The target was the Rieske domain of chloroplastic flavonoid 8-hydroxylase 2 from Ocimum basilicum.

Target sequence: WYPVASVCDLDKRRPHGRKVIGIDVVVWWDRKENAWKVFDDTCPHRLAPLSEGRIDQWGRLQCVYHGWCFDGAGACKFIPQAPHHGPPVETSKKACVKGVYPSCVRNGIVWF

Starting minibinder sequence: GIIRRRLRKLIRRTKYTIKKIKDKRKKFRIILKLIYEANRLFEKARRNTRIRRKLNKLLRYQIRVLNTIA

This is the structural model for those sequences.
């Protein structure tokens, strides 16, 4: 386990970018699971850093570039430009975040 | 006590490493090791709220340094 952040330095309302062991990660609060999540800081669409995005009104991690939204498991739940008649967004495995790390909080520290 | 002495030693080693170790890779490894030691000491100090609070402050500082040099 590697320490990535102290919970005291994290704001549940926004994603946070960190670098640990040469890996750029985003640390964010998934209020549906009540857990701090650690993903690769790379949106699968155009490789924009997820840490520069936001957490939307449904508690999803939203990429800043094209607004793709991801749940706590890294599954893409919303693509703003997706056609209404197309397949459901959730069926596309290629739209998932590629690096979803196990994470936990111990002693006020997020570990991954 | 022993736990308070170990806390003071961890603080001194952390400050020394930040100030004196110039090699970023070596500094990273030493600070990471000191984080593990501080975390273990935090768990051993479970009945001492003051020491646990000081250890949390040290850990927060150590992690901020680690993020900066990584």
């Amino acid at each position: 386990w590697y320490p990535v952040a102290s919970v005291c330095d994290l704001d549940k309302r926004r994603p946070h970018g960190r670098k640990v062991i040469g890996i750029d990660v985003v640390v964010w609060w998934d209020r549906k699971e009540n857990a701090w999540k650690v993903f690769d800081d790379t949106c699968p669409h155009r490789l924009a850093p997820l840490s520069e995005g936001r957490i939307d009104q449904w508690g999803r991690l939203q990429c800043v570039y094209h607004g793709w939204c991801f749940d706590g498991a890294g599954a893409c739940k919303f693509i703003p430009q997706a056609p209404h008649h197309g397949p459901p967004v959730e069926t596309s495995k290629k739209a998932c975040v590629k690096g979803v790390y196990p994470s936990c909080v111990r002693n006020g520290i997020v570990w991954f | 006590g022993i736990i308070r002495r170990r806390l003071r030693k961890l603080i001194r080693r952390t400050k020394y490493t930040i100030k004196k170790i110039k090699d970023k890779r070596k500094k990273f490894r030493i600070i990471l090791k000191l984080i593990y030691e501080a975390n273990r000491l935090f768990e051993k100090a479970r009945r001492n709220t003051r020491i646990r609070r000081k250890l949390n402050k040290l850990l927060r500082y150590q992690i901020r340094v680690l993020n900066t040099i990584a």

All structures and binding outcomes described here were predicted by computation, and none was measured in an experiment.

In round 1, the binder was changed by N56Q in helix 3, and a slight enhancement of predicted binding followed. Both the asparagine and the glutamine only grazed target N107. Glutamine carries the same amide one methylene farther out, but no new contact accounted for the gain. This variant became the parent, the design on which further substitutions were made.

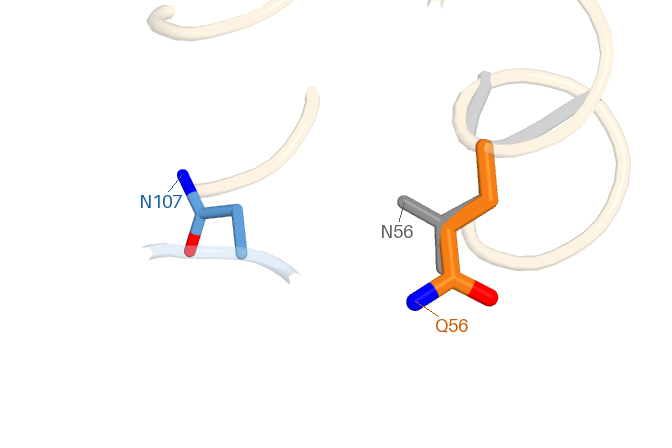
N56Q beside target N107, with the old side chain in gray, the new one in orange and the target in blue. The close-ups each come from a single predicted structure, whose polar contacts are dashed; the text follows the consensus of the predictions, so the two can differ.

The round 2 binder, bearing A70W, was predicted to perform like the parent. At the binder's C terminus, alanine had rested against target K19, whereas tryptophan lay against target I21 and G22. Binder F28 and L66 gained contacts with target Y2 and P3, respectively, but binder R60 left target S6 and binder R64 lost its salt bridge to target D9. The gains and losses may have cancelled, and the substitution was not kept.

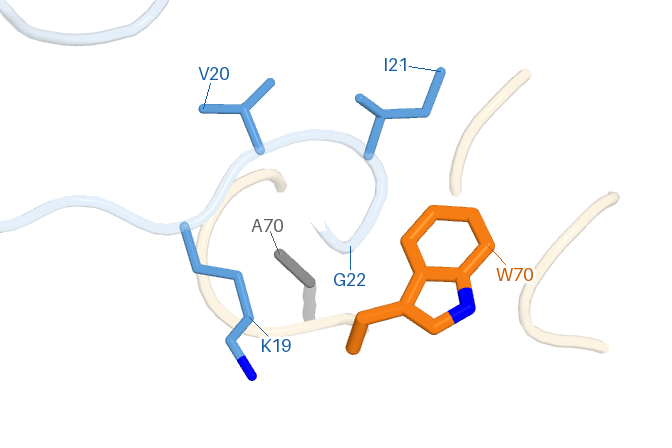
A70W with target K19, V20, I21 and G22.

Upon F42Y and N67Q in round 3, the complex was expected to form about as readily as the parent's. In helix 2, tyrosine leaned on target N107 as phenylalanine had, with no hydrogen bond from its added hydroxyl. In helix 3, the parent's N67 had hydrogen-bonded to the backbone of target V4, while the longer glutamine reached the backbone of target K19 and lay against target R18. Neither substitution was carried forward.

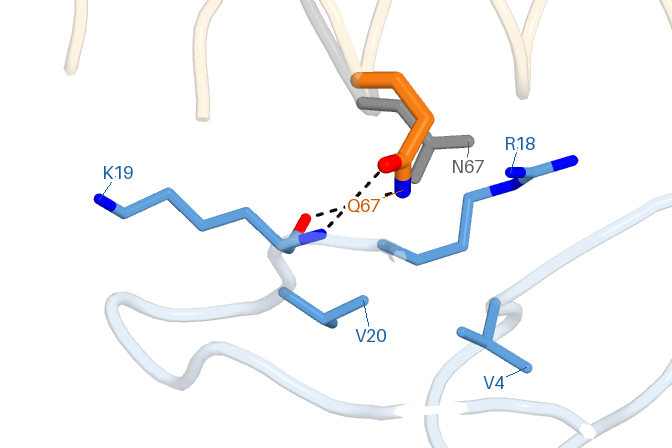
N67Q with target V4, R18, K19 and V20.

In round 4, N67Q alone was predicted to leave binding essentially unchanged. The amide again moved from the backbone of target V4 to that of target K19, with the side chain alongside target R18. One backbone hydrogen bond was apparently worth about as much as the other, and the parent stayed.

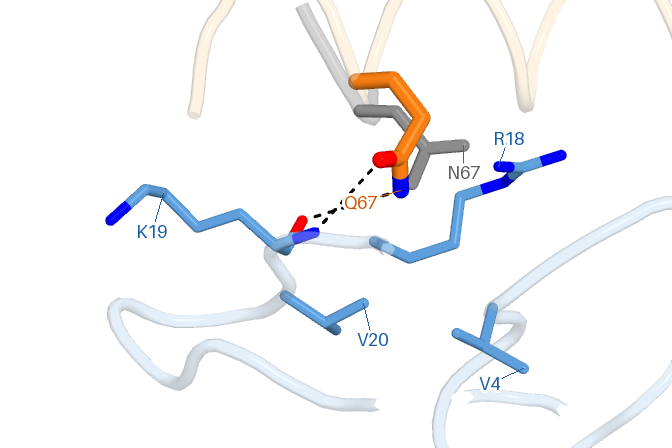
N67Q as a single substitution, with target V4, R18, K19 and V20.

Round 5 changed the binder by K54R, with no net effect on predicted binding. Neither side chain at this helix 3 position made a lasting contact with the target, and the exchange preserved the positive charge. The parent kept its lysine.

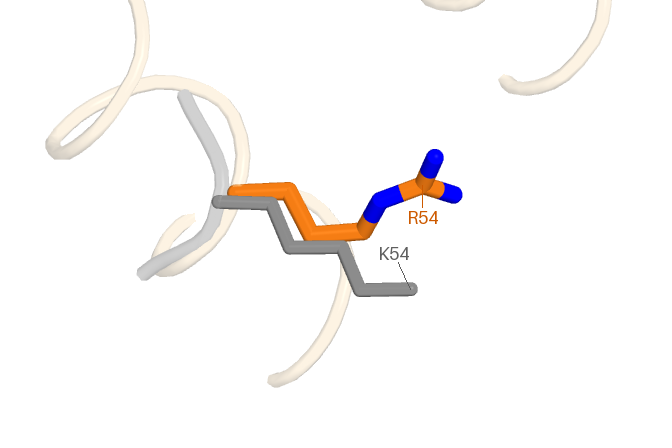
K54R, with no target residue near enough to be drawn.

The binder bearing E43W and Q56T in round 6 was predicted to underperform the parent by a wide margin. In helix 2, binder E43 had formed a salt bridge with target R106 and a hydrogen bond with target N107, which binder Q56 only brushed. The variant could not be placed reliably on the target, so its contacts were unknown. Replacing a carboxylate with a bulky indole plausibly spoiled a polar pairing, though threonine, which suits helices poorly, may also have contributed. Both were dropped.

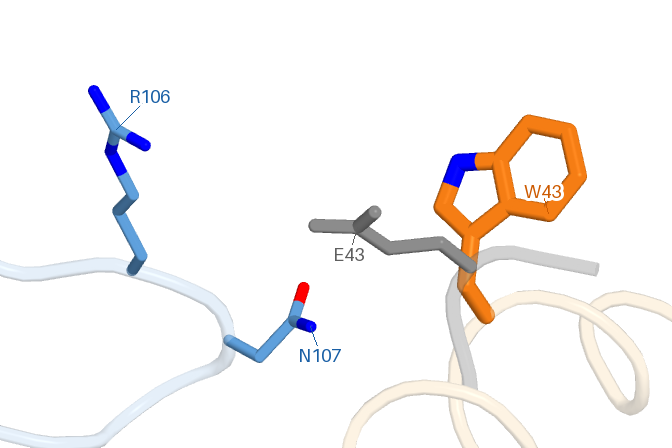
E43W with target R106 and N107.

Upon E43L and N67W in round 7, the modelled complex formed less readily. Leucine could not reproduce the glutamate's bonds to target R106 and N107, and tryptophan replaced the small amide that had bonded to the backbone of target V4. The binder's placement was again too uncertain to read new contacts from, and the loss could not be assigned to either substitution. The parent was retained.

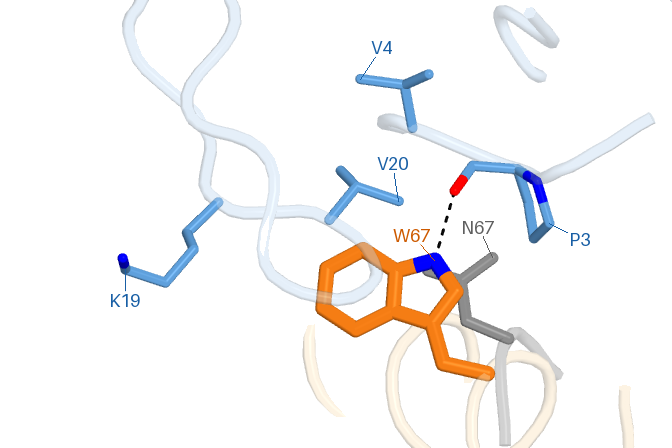
N67W with target P3, V4, K19 and V20, the old binder superimposed on the new pose.

In round 8, E43P and R64K were predicted to make a poorer binder than the parent. Proline lost the glutamate's hold on target R106 and N107, and may also have strained helix 2. In helix 3, lysine kept the arginine's charge but not its salt bridge to target D9. Binder R60 lost packing against target S6 and D9, and binder A70 left target K19. New contacts from binder L66 to target P3 and binder N67 to the target K19 backbone apparently did not compensate. The pair was discarded.

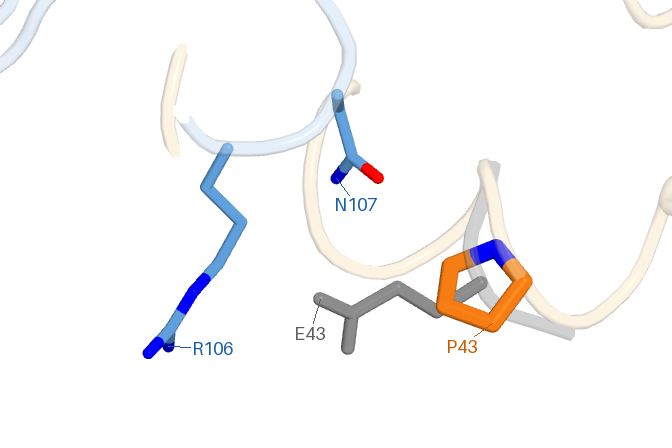
E43P with target R106 and N107.

In round 9, the binder was changed by F42Y and L59M, and predicted binding was enhanced. Tyrosine stayed against target N107, methionine took over the leucine's contact from helix 3 to target I109, and binder Q56 gained a hydrogen bond to the backbone of target N107. The flexible, unbranched methionine may have fitted better around the branched isoleucine. F42Y had made no evident difference in round 3, which hinted at L59M, but that substitution was never tried alone. Both went into the new parent.

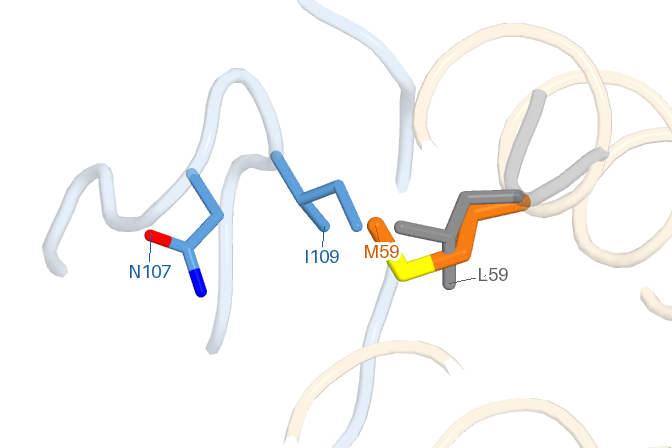
L59M with target N107 and I109.

The round 10 binder, bearing K33S, performed like the parent in the predictions. Neither lysine nor serine at this helix 2 position engaged the target steadily. Elsewhere, binder A70 picked up target V20, binder R60 slipped off target C8, and binder N67 lost its hydrogen bond to the target V4 backbone. These shifts seemed to matter little in sum, and K33S was not kept.

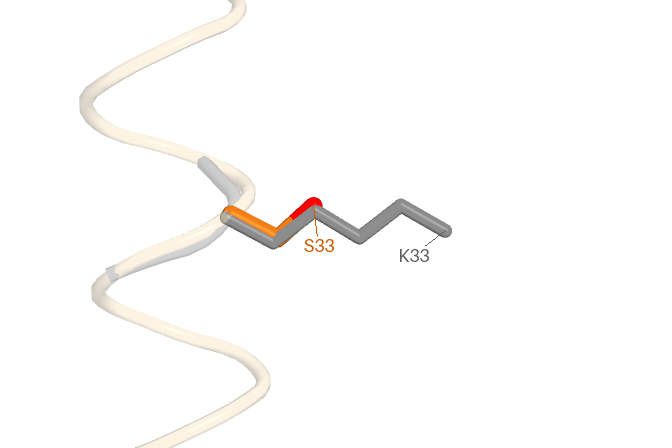
K33S, with no target residue close enough to appear.

Upon Y42T and N67W in round 11, the complex was predicted to form less readily. Threonine still touched target N107, as tyrosine had. Tryptophan kept a hydrogen bond to the target V4 backbone and added packing against target A5 and R18. Binder R52 gained a hydrogen bond to target N107 and binder Q56 settled against the same residue, while binder A70 lost target K19. These mostly added contacts did not explain the decline. Both variants containing N67W had now fared worse, although each carried a second substitution. The parent stayed.

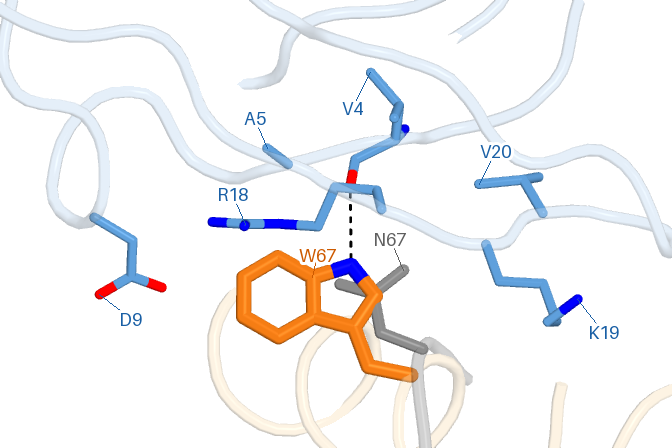
N67W with target V4, A5, D9, R18, K19 and V20.

In round 12, Y42S and A70Q were predicted to yield a better binder than the parent. Where tyrosine had only rested on target N107, serine also hydrogen-bonded to it. Where alanine had leaned on target K19, glutamine bonded to the backbone of target K19 and I21. Binder R52 and Q56 engaged target N107 as in round 11, while the backbone hydrogen bonds made by binder Q56 and N67 were lost, along with the contact between binder F28 and target I21. A short hydroxyl probably suited the target's asparagine, and a long amide its exposed backbone, but their shares could not be separated. This variant became the parent.

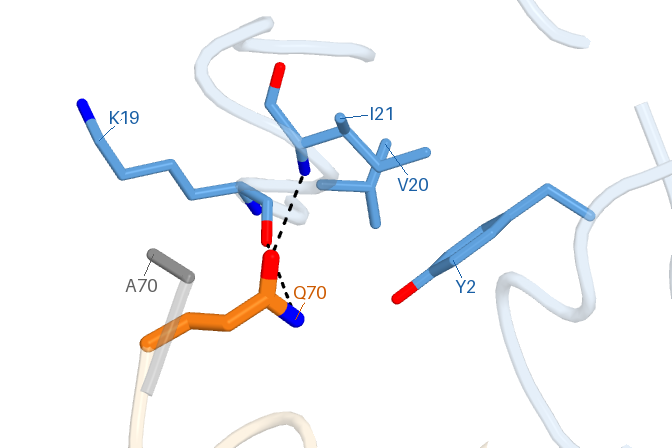
A70Q with target Y2, K19, V20 and I21.

Round 13 changed the binder by I21T and Q70A, and no net effect on computed binding followed. The binder's own position 21, in a loop, had no stable contact with the target as either residue. Alanine at position 70 gave up the glutamine's backbone hydrogen bonds and only skimmed target K19. Binder S42 lost its packing against target N107 but kept its hydrogen bond. The Q70 bonds therefore seemed dispensable in this setting, unless I21T offset their loss. The parent was unchanged.

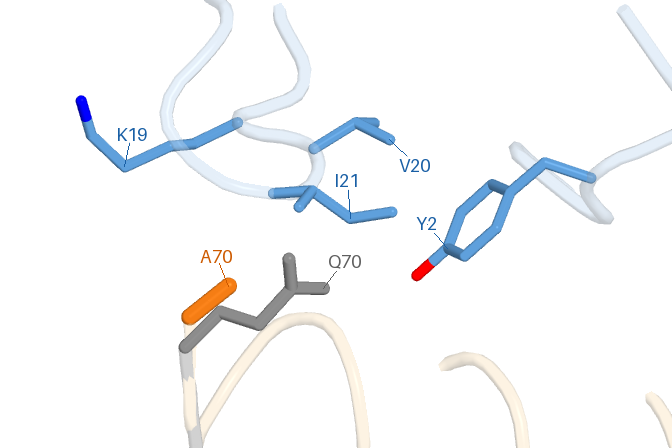
Q70A with target Y2, K19, V20 and I21.

The binder bearing N67V in round 14 was expected to bind about as well as the parent. By then, binder N67 made only glancing contact with target V4 and R18, and valine made no persistent contact at all. There was probably little left to lose by removing the amide. The parent kept N67.

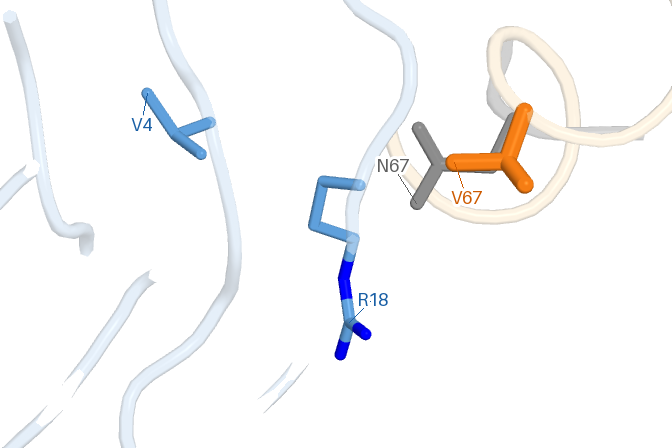
N67V with target V4 and R18.

Upon N67Q and Q70A in round 15, the modelled complex formed less readily. Glutamine at position 67 lay against target R18, which asparagine had scarcely reached, but alanine again forfeited the bonds to the backbone of target K19 and I21. Binder F28 also lost target Y2. Each substitution had been tolerated in another background, so the cost may have come from altering two neighbouring positions at once. Neither was kept.

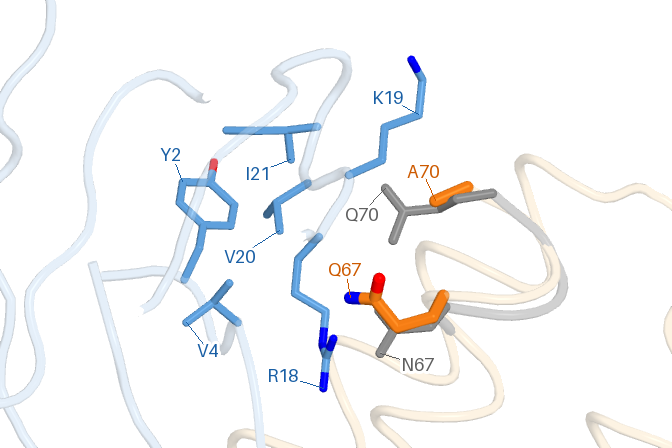
N67Q and Q70A with target Y2, V4, R18, K19, V20 and I21.

In round 16, S42H and R64H were predicted to leave a far poorer binder than the parent. Histidine at position 42 touched and hydrogen-bonded to target N107, as serine had, but the surrounding contacts were rearranged. Binder E43 and R52 lost their hydrogen bonds to that asparagine, the backbone of binder N39 gained one, and binder Q56 traded packing for a bond to its backbone. Binder Q70 added a contact with target V20. At position 64, the shorter and largely uncharged histidine lost the salt bridge to target D9. Crowding around target N107, the missing charge or both could have been responsible, and the pair was dropped.

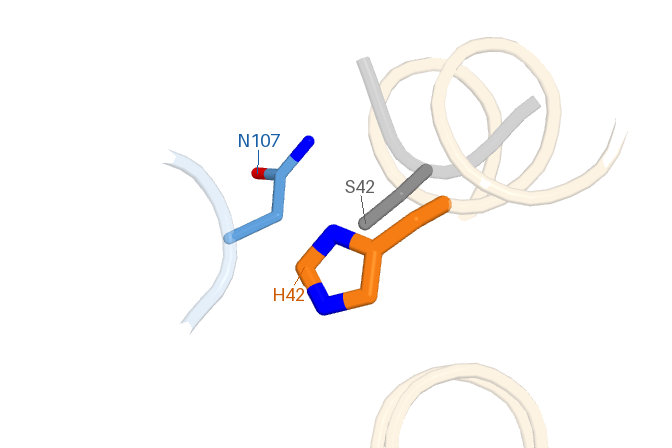
S42H with target N107.

In round 17, the binder was changed by R60H in helix 3, and a large impairment of predicted binding followed. Arginine had lain across target S6, C8 and D9 and formed a salt bridge with the aspartate. Histidine touched the same residues and hydrogen-bonded to target S6 and D9, but made no salt bridge. Farther away, binder S42 and Q56 came off target N107, while binder N67 regained the target V4 backbone and binder Q70 settled against target K19 and V20. As the only substitution, R60H accounted for the loss, probably because neutral hydrogen bonds could not replace a long, charged side chain at target D9. It was not kept.

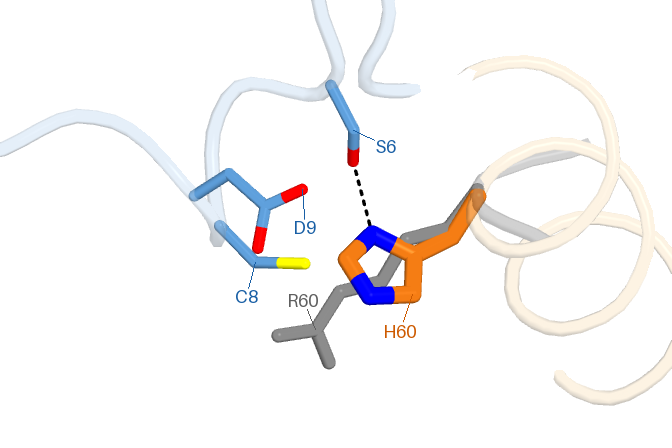
R60H with target S6, C8 and D9.

The best design overall was the one from round 12, which differed from the start by F42S, N56Q, L59M and A70Q. It was predicted to bind far better than the starting binder, and its interface was modelled with moderate confidence.

Final binder sequence: GIIRRRLRKLIRRTKYTIKKIKDKRKKFRIILKLIYEANRLSEKARRNTRIRRKLQKLMRYQIRVLNTIQ

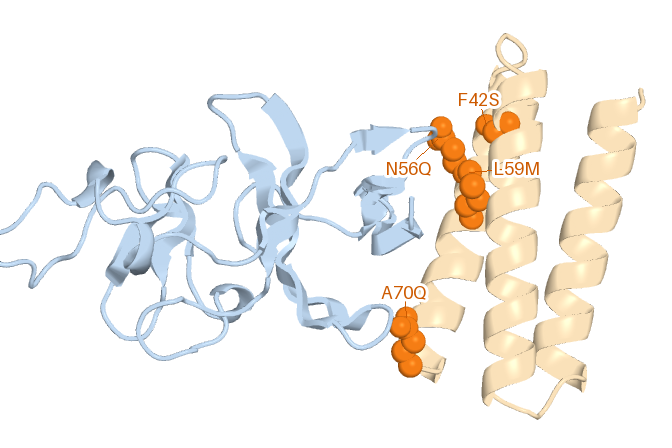
The whole final complex, with the target in pale blue, the binder in pale orange and the side chains that differ from the start as orange spheres.

The predictions favored a binder with a hydrophobic centre flanked by polar contacts. In the centre, binder F28, L32 and I35 covered target Y2 and P3, binder Y36 lay on target W111 and bonded to the target W1 backbone, and binder I63 met target P3, A5 and I109. These positions were never varied, so their importance was inferred from the models alone. Beside them, methionine at binder position 59 met target I109 and belonged to an improving pair.

On one flank, the predictions favored arginines facing target D9, most clearly at binder position 60 and, on the evidence of paired substitutions, at position 64. Around target N107, they favored hydrogen-bonding partners in binder N39, E43, R52 and the small S42, with Q56 alongside. Glutamine at binder position 70 could reach the backbone of target K19 and I21, though its value depended on context. Binder positions 33 and 54 tolerated the substitutions tried, and position 67 accepted glutamine or valine as single changes.

The clearest change to avoid was histidine at binder position 60. Predicted binding also fell in every variant that replaced binder E43 or R64 or put tryptophan at position 67, always alongside a second substitution, and when N67Q was combined with Q70A. Added contacts from bulky side chains did not by themselves improve predicted binding to this target.